The nanobody covered a mixed surface on the glycine betaine monooxygenase reductase subunit (bmoB) of Chromohalobacter israelensis: a largely nonpolar patch rich in glycine and proline, bordered by tyrosines and charged side chains.

Target sequence: MTQNFFNPVTTQTWTNGRHNVRCVKVIQETWDVRTFCFMADQPVLFFFKPGQFVTLELEIDGEAVMRSYTISSSPSVPYSFSITVKRLPDGRVSNWLHENLQVGSELVVHGPVGDFNVIDYPADKVLMLSGGVGVTPLMSMTRWFFDTNANVDLQFVHSARTPRDIIFHRELEHIFSRIPDFRLHIVCERGDESGEPWAGFRGYLAQAMLELMVPDYLEREIFCCGPTPYMKAVKQVLKSNGFDMSHYHEESFGATPADVRADVEELAEQAEAEMEAVDTADMLQVEFSNSGKSIRIMPEETVHAAAAKLGLHIPKACGMGICGTCKVKKLAGEVTMEHNGGITEEDEADGYILSCCSTPKSHVAIEF

Starting nanobody: EVQLVESGGRLVRTGGSLRLSCAASGRTFDHYAMSWFRQAPGKEREVVASISWDSKYVWHADFVKGRFTISRDNAKNTVYLQMNSLKPEDTAVYYCAREDIEHMGEQDHWGQGTQVTVSS

A model of the two together, with the target as the first chain:
Amino acid sequence: MTQNFFNPVTTQTWTNGRHNVRCVKVIQETWDVRTFCFMADQPVLFFFKPGQFVTLELEIDGEAVMRSYTISSSPSVPYSFSITVKRLPDGRVSNWLHENLQVGSELVVHGPVGDFNVIDYPADKVLMLSGGVGVTPLMSMTRWFFDTNANVDLQFVHSARTPRDIIFHRELEHIFSRIPDFRLHIVCERGDESGEPWAGFRGYLAQAMLELMVPDYLEREIFCCGPTPYMKAVKQVLKSNGFDMSHYHEESFGATPADVRADVEELAEQAEAEMEAVDTADMLQVEFSNSGKSIRIMPEETVHAAAAKLGLHIPKACGMGICGTCKVKKLAGEVTMEHNGGITEEDEADGYILSCCSTPKSHVAIEF
Amino acid sequence: EVQLVESGGRLVRTGGSLRLSCAASGRTFDHYAMSWFRQAPGKEREVVASISWDSKYVWHADFVKGRFTISRDNAKNTVYLQMNSLKPEDTAVYYCAREDIEHMGEQDHWGQGTQVTVSS
Repeated sequence: MTQNFFNPVTTQTWTNGRHNVRCVKVIQETWDVRTFCFMADQPVLFFFKPGQFVTLELEIDGEAVMRSYTISSSPSVPYSFSITVKRLPDGRVSNWLHENLQVGSELVVHGPVGDFNVIDYPADKVLMLSGGVGVTPLMSMTRWFFDTNANVDLQFVHSARTPRDIIFHRELEHIFSRIPDFRLHIVCERGDESGEPWAGFRGYLAQAMLELMVPDYLEREIFCCGPTPYMKAVKQVLKSNGFDMSHYHEESFGATPADVRADVEELAEQAEAEMEAVDTADMLQVEFSNSGKSIRIMPEETVHAAAAKLGLHIPKACGMGICGTCKVKKLAGEVTMEHNGGITEEDEADGYILSCCSTPKSHVAIEF
Repeated sequence: EVQLVESGGRLVRTGGSLRLSCAASGRTFDHYAMSWFRQAPGKEREVVASISWDSKYVWHADFVKGRFTISRDNAKNTVYLQMNSLKPEDTAVYYCAREDIEHMGEQDHWGQGTQVTVSS
């Protein structure tokens, strides 16, 4: 391990940009969550506004991949920075990181960026609301308040799926036990399916529960990060009680670096051009030759749905283009077929389509 | 990779009802929040409704509140949008989307869409 000692008088701070970093520590937070800590090869002070994020520039299977992660560490300890990653069962990047990113690994990051932060919205009374992995920006903020001895009345309400899924649980309990003006409320959405008991709050954040936990919530600056239905529910409670929403802040990744945004814009332009090739005001005819029935449908509707509207029963099991049960022969016309392996190239060459995942591009005729 | 397939869109008269379905592939459906979006010609895509992994948080946009109901059946890997009291302004392509767990508020998978047309 090659490390340079910091000289805090002369060490430079990073700024928004492209940085080469090295993983120096990996921490297992829960059964499926890890924290990866990074340093630069030359001494750097990693100052940022708590709540901001970085974007990783990765190569996975020969393909360049950009993926944003909240900085979960606090700038009060600026000698490194950390991200916290939940392994998603079908996640490409999250699984790659868990499997391949180890101490000594090098990568490129872009940032720091993000408008979701506590520095730009100072307040004496703060309420943090998090769901699941949404805890990560709020953990950065909490560590910052704790480490800097901030004069803040802090209420933190965290919702986790089960007790095993509470990220940073021991550290949160430690921080919130040490400061009289800091209060922590953890809500588990489900009982402990893994057998671990939970004596705390159970259920889902609703107005009555929030009023019980944080009776003065309408007087607070609010920082919220969680799944969309969670954040929308929070906003609905706040708006219905007359909360001034200029004091409500939620996570947004819209400040993604320009090169990542340009790639997304290019894909959106390609998709728009494809959609413009099909006039949504024009319906397309689907004929079922054996029955003698036909119907006009919109270009995005499936051949199977067309049959069902005519009272024709095409067998369907999966509905997703996997099993092949909905296979029918197309006699004329063109379709867009998005399948998951339920049809062979030989079948396609013979004029077969999967009706459950085929949409018309023209007038089509089906042997059914 | 996860596939999302919408169905049920069609032409209906003003005041009519329609139920959209979205079938998801794979074994991860009950890990994710799901949403319905819509996009009318020449307009930006907008969120219509969202539902948490276990249906306990449910949200509907104000312009559809009281008329549309999102629901899900995790045993069938399916999310639904029940659309009642349809208006001509509800005419759009409706998309099912899966929310990215790490990038909350963003979607990592989209369906191809299903057209709903509401005539006067």

Residues are numbered sequentially along each chain, not by an antibody scheme. All structures and outcomes were computed, and none was measured experimentally.

## Round 1: S50W/W53Y/M104Y

Binder Ser50, in CDR2, lay against target Pro229, and nearby Trp53 met target Arg161, Glu189 and Arg190. In CDR3, Met104 covered target Val133, Gly226 and Pro227. When assessed, the triple mutant was predicted to fall far short of the starting sequence, which remained the parent. No reliable pose emerged. Tryptophan may have been too bulky at position 50, but the three effects could not be separated.

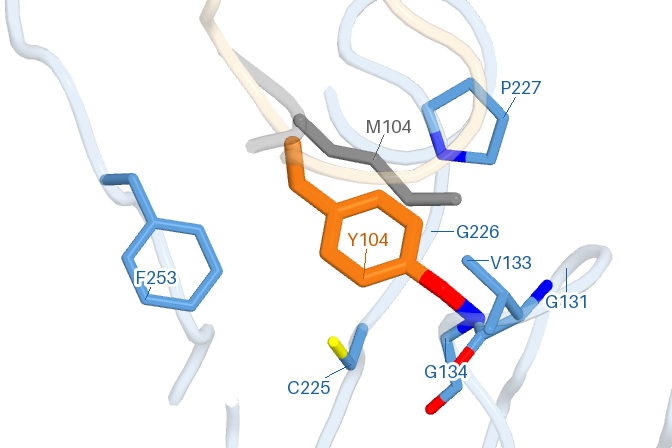
M104Y near target Val133, Gly226 and Pro227, with the old side chain gray, the new one orange and target residues blue. Each close-up shows one of several predicted models, with close polar atoms joined by dashes; the text follows the consensus of the predictions, so the two can differ.

## Round 2: S50N/I101R

Ser50 touched target Pro229, while Ile101 in CDR3 rested on target Leu88. For this variant, predicted binding strength shrank sharply. The complex could not be modelled with confidence, though arginine would plausibly make a poor partner for a leucine.

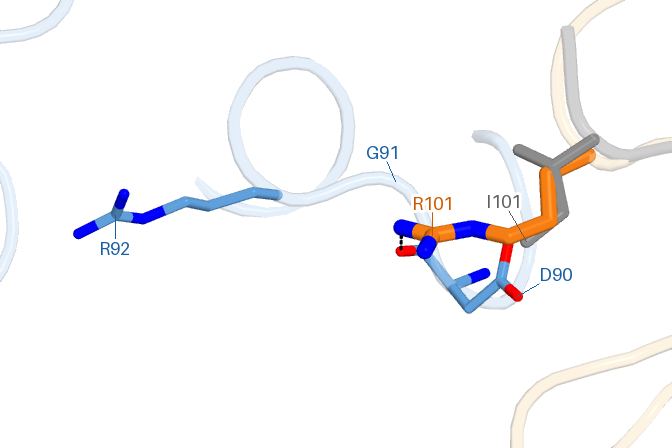
I101R with target Asp90, Gly91 and Arg92.

## Round 3: H31Y/S50D/K56M

His31 in CDR1 contacted target Pro89, while Ser50 and Lys56 lay on target Pro229 and Tyr204, respectively. In this variant, modelled recognition of the target improved, and it became the parent sequence.

Tyr31 and Met56 kept their predecessors' partners, whereas Asp50 formed a salt bridge with target Lys232. Binder Asp54 also gained one with target Arg190. Better charge pairing was a likely contributor, although no mutation was tested alone.

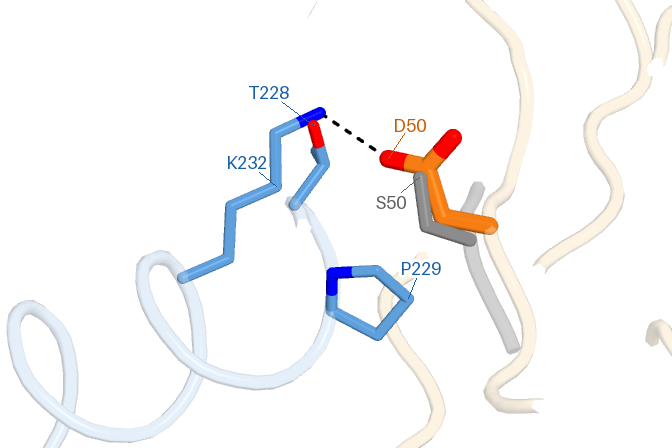
S50D beside target Thr228, Pro229 and Lys232.

## Round 4: H103S/Q107H

In CDR3, His103 hydrogen-bonded to target Arg67 and the Ser68 backbone and leaned on target Phe253. Gln107 had no steady partner. Against the parent sequence, the pair was predicted to lose heavily on binding.

The pose shifted, with both new residues making backbone hydrogen bonds to target Gly254. Ser103 still held target Arg67 but lost Ser68 and Phe253, suggesting that serine was too small to replace the ring.

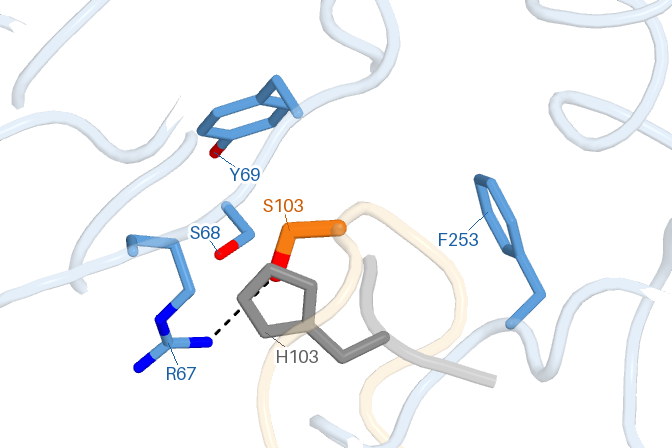
H103S among target Arg67, Ser68, Tyr69 and Phe253.

## Round 5: Y31H/M56K/E99R

Two reversions, at residues touching target Pro89 and Tyr204, accompanied a change to CDR3 Glu99, which contacted target Pro227 and hydrogen-bonded to Thr228, including its backbone. The combination was expected to weaken binding greatly. No dependable pose was found. Arginine probably could not replace glutamate as a hydrogen-bond acceptor, but the reversions may also have cost something.

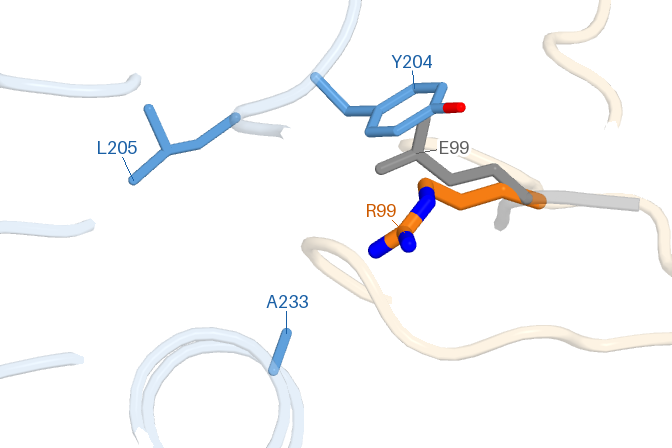
E99R with target Tyr204, Leu205 and Ala233, the old binder superimposed on the new pose.

## Round 6: M56I/H103I

Met56 lay on target Tyr204, and His103 engaged target Arg67, Ser68 and Phe253. On assessment, the mutant badly underperformed the parent sequence in the predictions.

In a shifted pose, Ile56 touched target Tyr204 and Glu189, while Ile103 retained only a contact with target Arg67. As in round 4, losing the histidine's combination of packing and hydrogen bonding was a plausible cause.

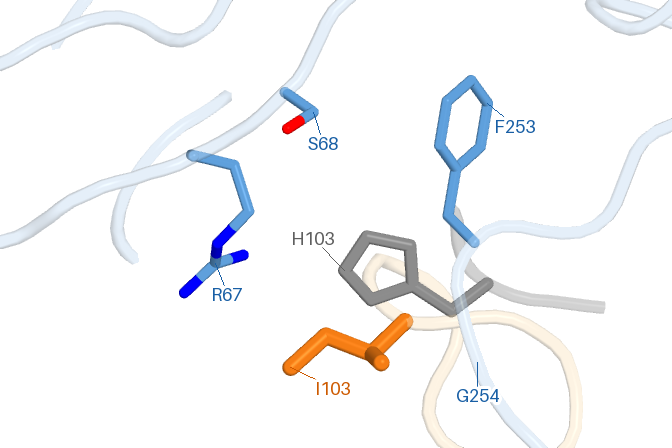
H103I near target Arg67, Ser68, Phe253 and Gly254.

## Round 7: D50I/Q107S

Asp50 was paired with target Lys232, and Gln107 made no lasting contact. Computed binding strength dropped steeply for this variant.

The binder shifted, bringing Ser107 against target Ala255. Ile50 touched target Thr228, Pro229 and Lys232, but that packing apparently could not make up for the salt bridge.

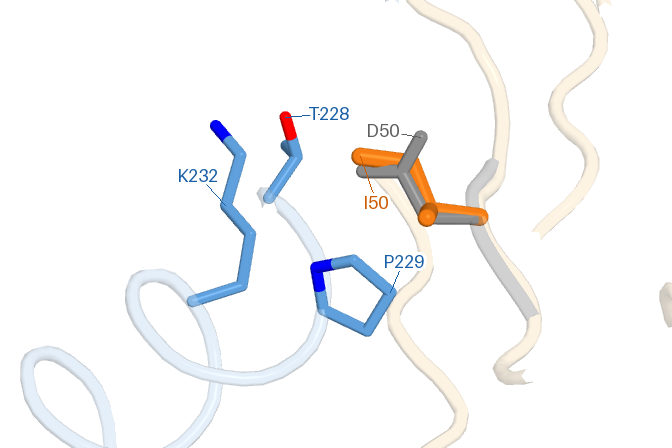
D50I beside target Thr228, Pro229 and Lys232.

## Round 8: W53Y/Q107Y

Trp53 lay against target Arg161 and Arg190 and hydrogen-bonded to Glu189, while Gln107 was still unengaged. Predicted recognition in this variant was slightly better, and both mutations entered the parent sequence.

Tyr53, likewise an aromatic hydrogen-bond donor, reproduced the tryptophan's contacts, and Tyr107 only grazed target Thr228. Among other changes, binder Tyr31 gained a hydrogen bond to target Lys86, and binder Glu102 lost its salt bridge to target Arg67. These exchanges did not clearly explain the small gain.

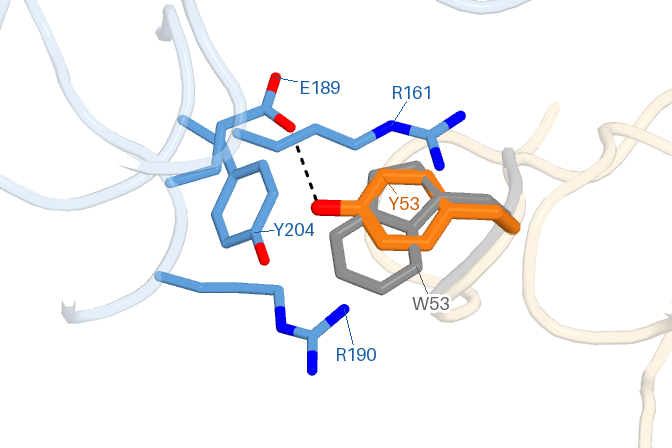
W53Y among target Arg161, Glu189, Arg190 and Tyr204.

## Round 9: Y53W/R98Y

Tyr53 sat against target Arg161, Glu189 and Arg190, and Arg98, at the base of CDR3, formed a salt bridge with target Asp90. Relative to the parent sequence, the pair lost by a wide margin on modelled binding. There was no trustworthy pose to inspect. Since tryptophan had served at position 53 before, removing the arginine was the likelier cause.

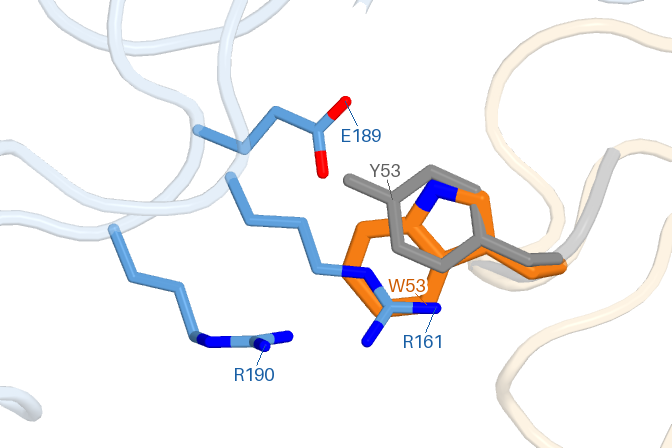
Y53W with target Arg161, Glu189 and Arg190.

## Round 10: Y53W/R98H

The same reversion now came with histidine in place of Arg98, the partner of target Asp90. This was expected to weaken binding severely, and the pose was again uncertain. Histidine is shorter than arginine and mostly neutral, so both rounds were consistent with a need for positive charge within reach of that aspartate.

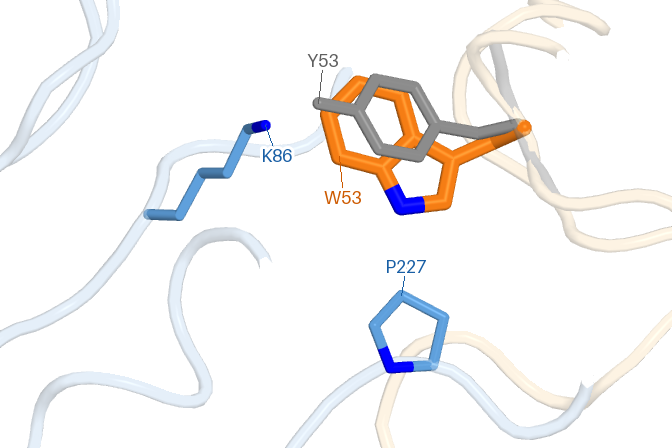
Y53W with target Lys86 and Pro227, the old binder superimposed on the new pose.

## Round 11: M104F

Met104 now rested on target Gly226 and Pro227, its backbone hydrogen-bonded to target Ser252 and Phe253. Assessed alone, M104F was predicted to outperform the parent sequence, and it was carried forward.

Phe104 kept those contacts and added target Val133, Gly134 and Cys225, while the salt bridge from binder Glu102 to target Arg67 returned. The flat ring probably covered this glycine-rich patch more fully. Tyrosine in round 1 may have been hindered by its hydroxyl or masked by the accompanying mutations.

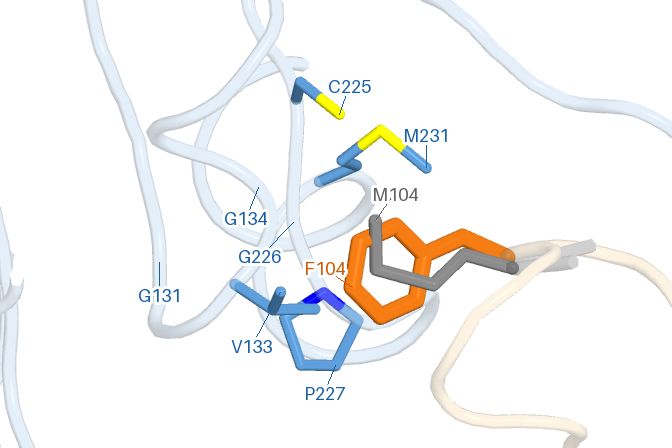
M104F among target Val133, Gly134, Cys225, Gly226 and Pro227.

## Round 12: S52V/E102M

Ser52 in CDR2 touched target Pro229. Glu102 in CDR3 paired with target Arg67, hydrogen-bonded to Tyr69 and contacted Leu88. For this variant, predicted binding strength fell a long way.

The pose shifted, with Val52 adding target Pro227 and Met102 lying against target Tyr69, Val85, Lys86 and Val133. The extra packing seemingly did not repay the loss of the carboxylate's polar bonds, although valine may have contributed to the fall.

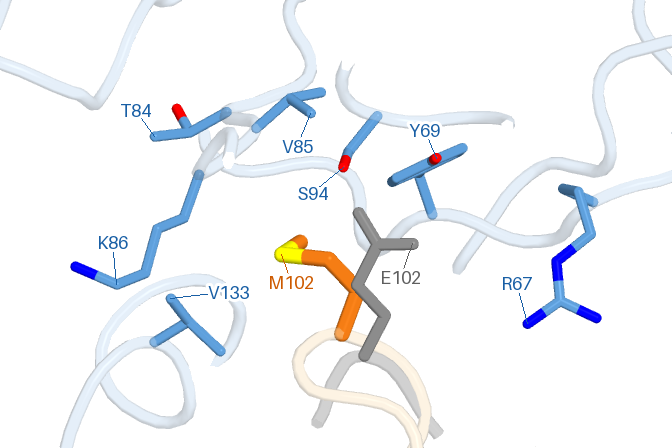
E102M near target Arg67, Tyr69, Val85, Lys86 and Val133.

## Round 13: Y57F/F104S/E106Y

Tyr57 in CDR2 nestled among target Tyr204, Pro229, Tyr230 and Ala233, hydrogen-bonding to the Leu205 backbone. In CDR3, Phe104 covered the glycine-rich patch and Glu106 brushed target Phe253 and Gly254. Against the parent sequence, the trio was predicted to lose substantially on binding.

The binder adopted a different pose. Phe57 lacked the hydrogen bond, Ser104 bonded to target Thr228 and Ser252, and Tyr106 reached target Lys327 and Tyr352. Losing the hydroxyl at 57 and the ring at 104 may have removed two anchors at once.

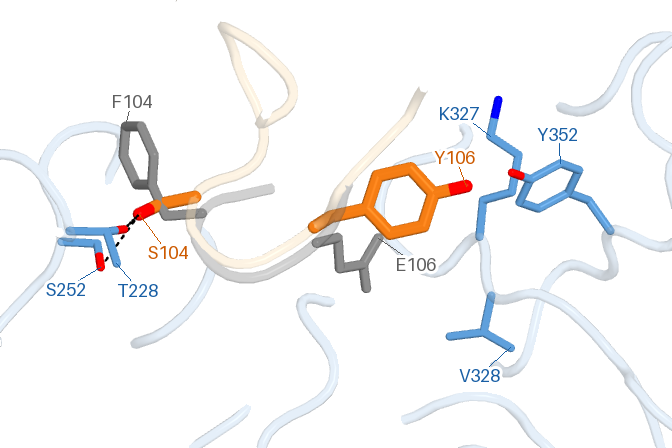
F104S/E106Y with target Thr228, Ser252, Lys327 and Tyr352.

## Round 14: D50Y/E102A

Asp50 and Glu102 formed salt bridges with target Lys232 and Arg67, respectively. Replacing both was expected to weaken binding markedly. No convincing pose resulted, so the loss of the two charge pairs remained only a likely explanation.

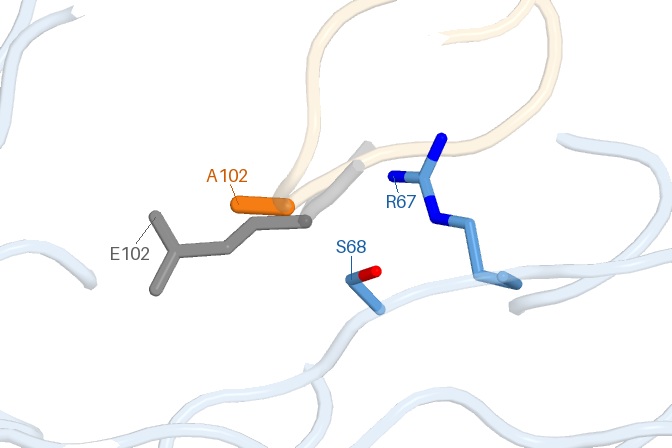
E102A with target Arg67 and Ser68.

## What the predictions favored

The best design came from round 11 and carried H31Y/S50D/W53Y/K56M/M104F/Q107Y. It was predicted to bind far better than the start, with a confidently modelled interface.

Final sequence: EVQLVESGGRLVRTGGSLRLSCAASGRTFDYYAMSWFRQAPGKEREVVADISYDSMYVWHADFVKGRFTISRDNAKNTVYLQMNSLKPEDTAVYYCAREDIEHFGEYDHWGQGTQVTVSS

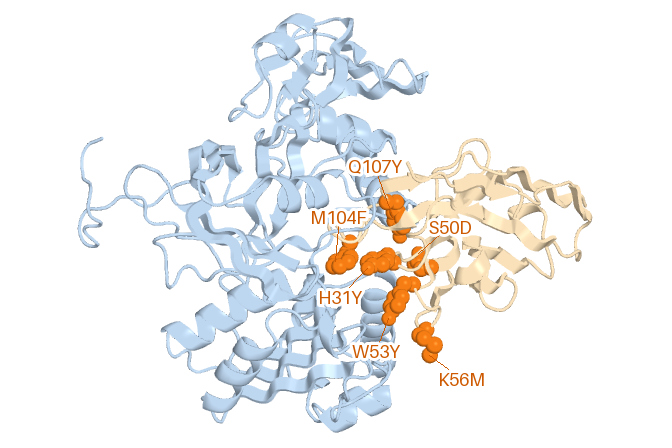
The final complex, with the target pale blue, the binder pale orange and side chains that differ from the start as orange spheres.

The predictions favored a nonpolar ring at binder position 104, over target Val133, Gly134 and Cys225 to Pro227. This was the only preference isolated by a single mutation. Around it, they favored complementary charges: Asp50 for target Lys232, Arg98 for target Asp90, and Asp100 and Glu102 for target Arg67.

The better designs also kept hydrogen bonds from Glu99 to target Thr228, and from His103 and Tyr57 to the target backbone at Ser68 and Leu205. Position 53 accepted tryptophan or tyrosine, while Tyr31, Met56 and Tyr107 accompanied gains without being separately tested.

Variants that removed these charge pairs or hydrogen bonds, or put bulky residues at position 50, were predicted to fare poorly, even when they gained packing. On this surface, the models argued against trading a well-placed polar group for more hydrophobic contact.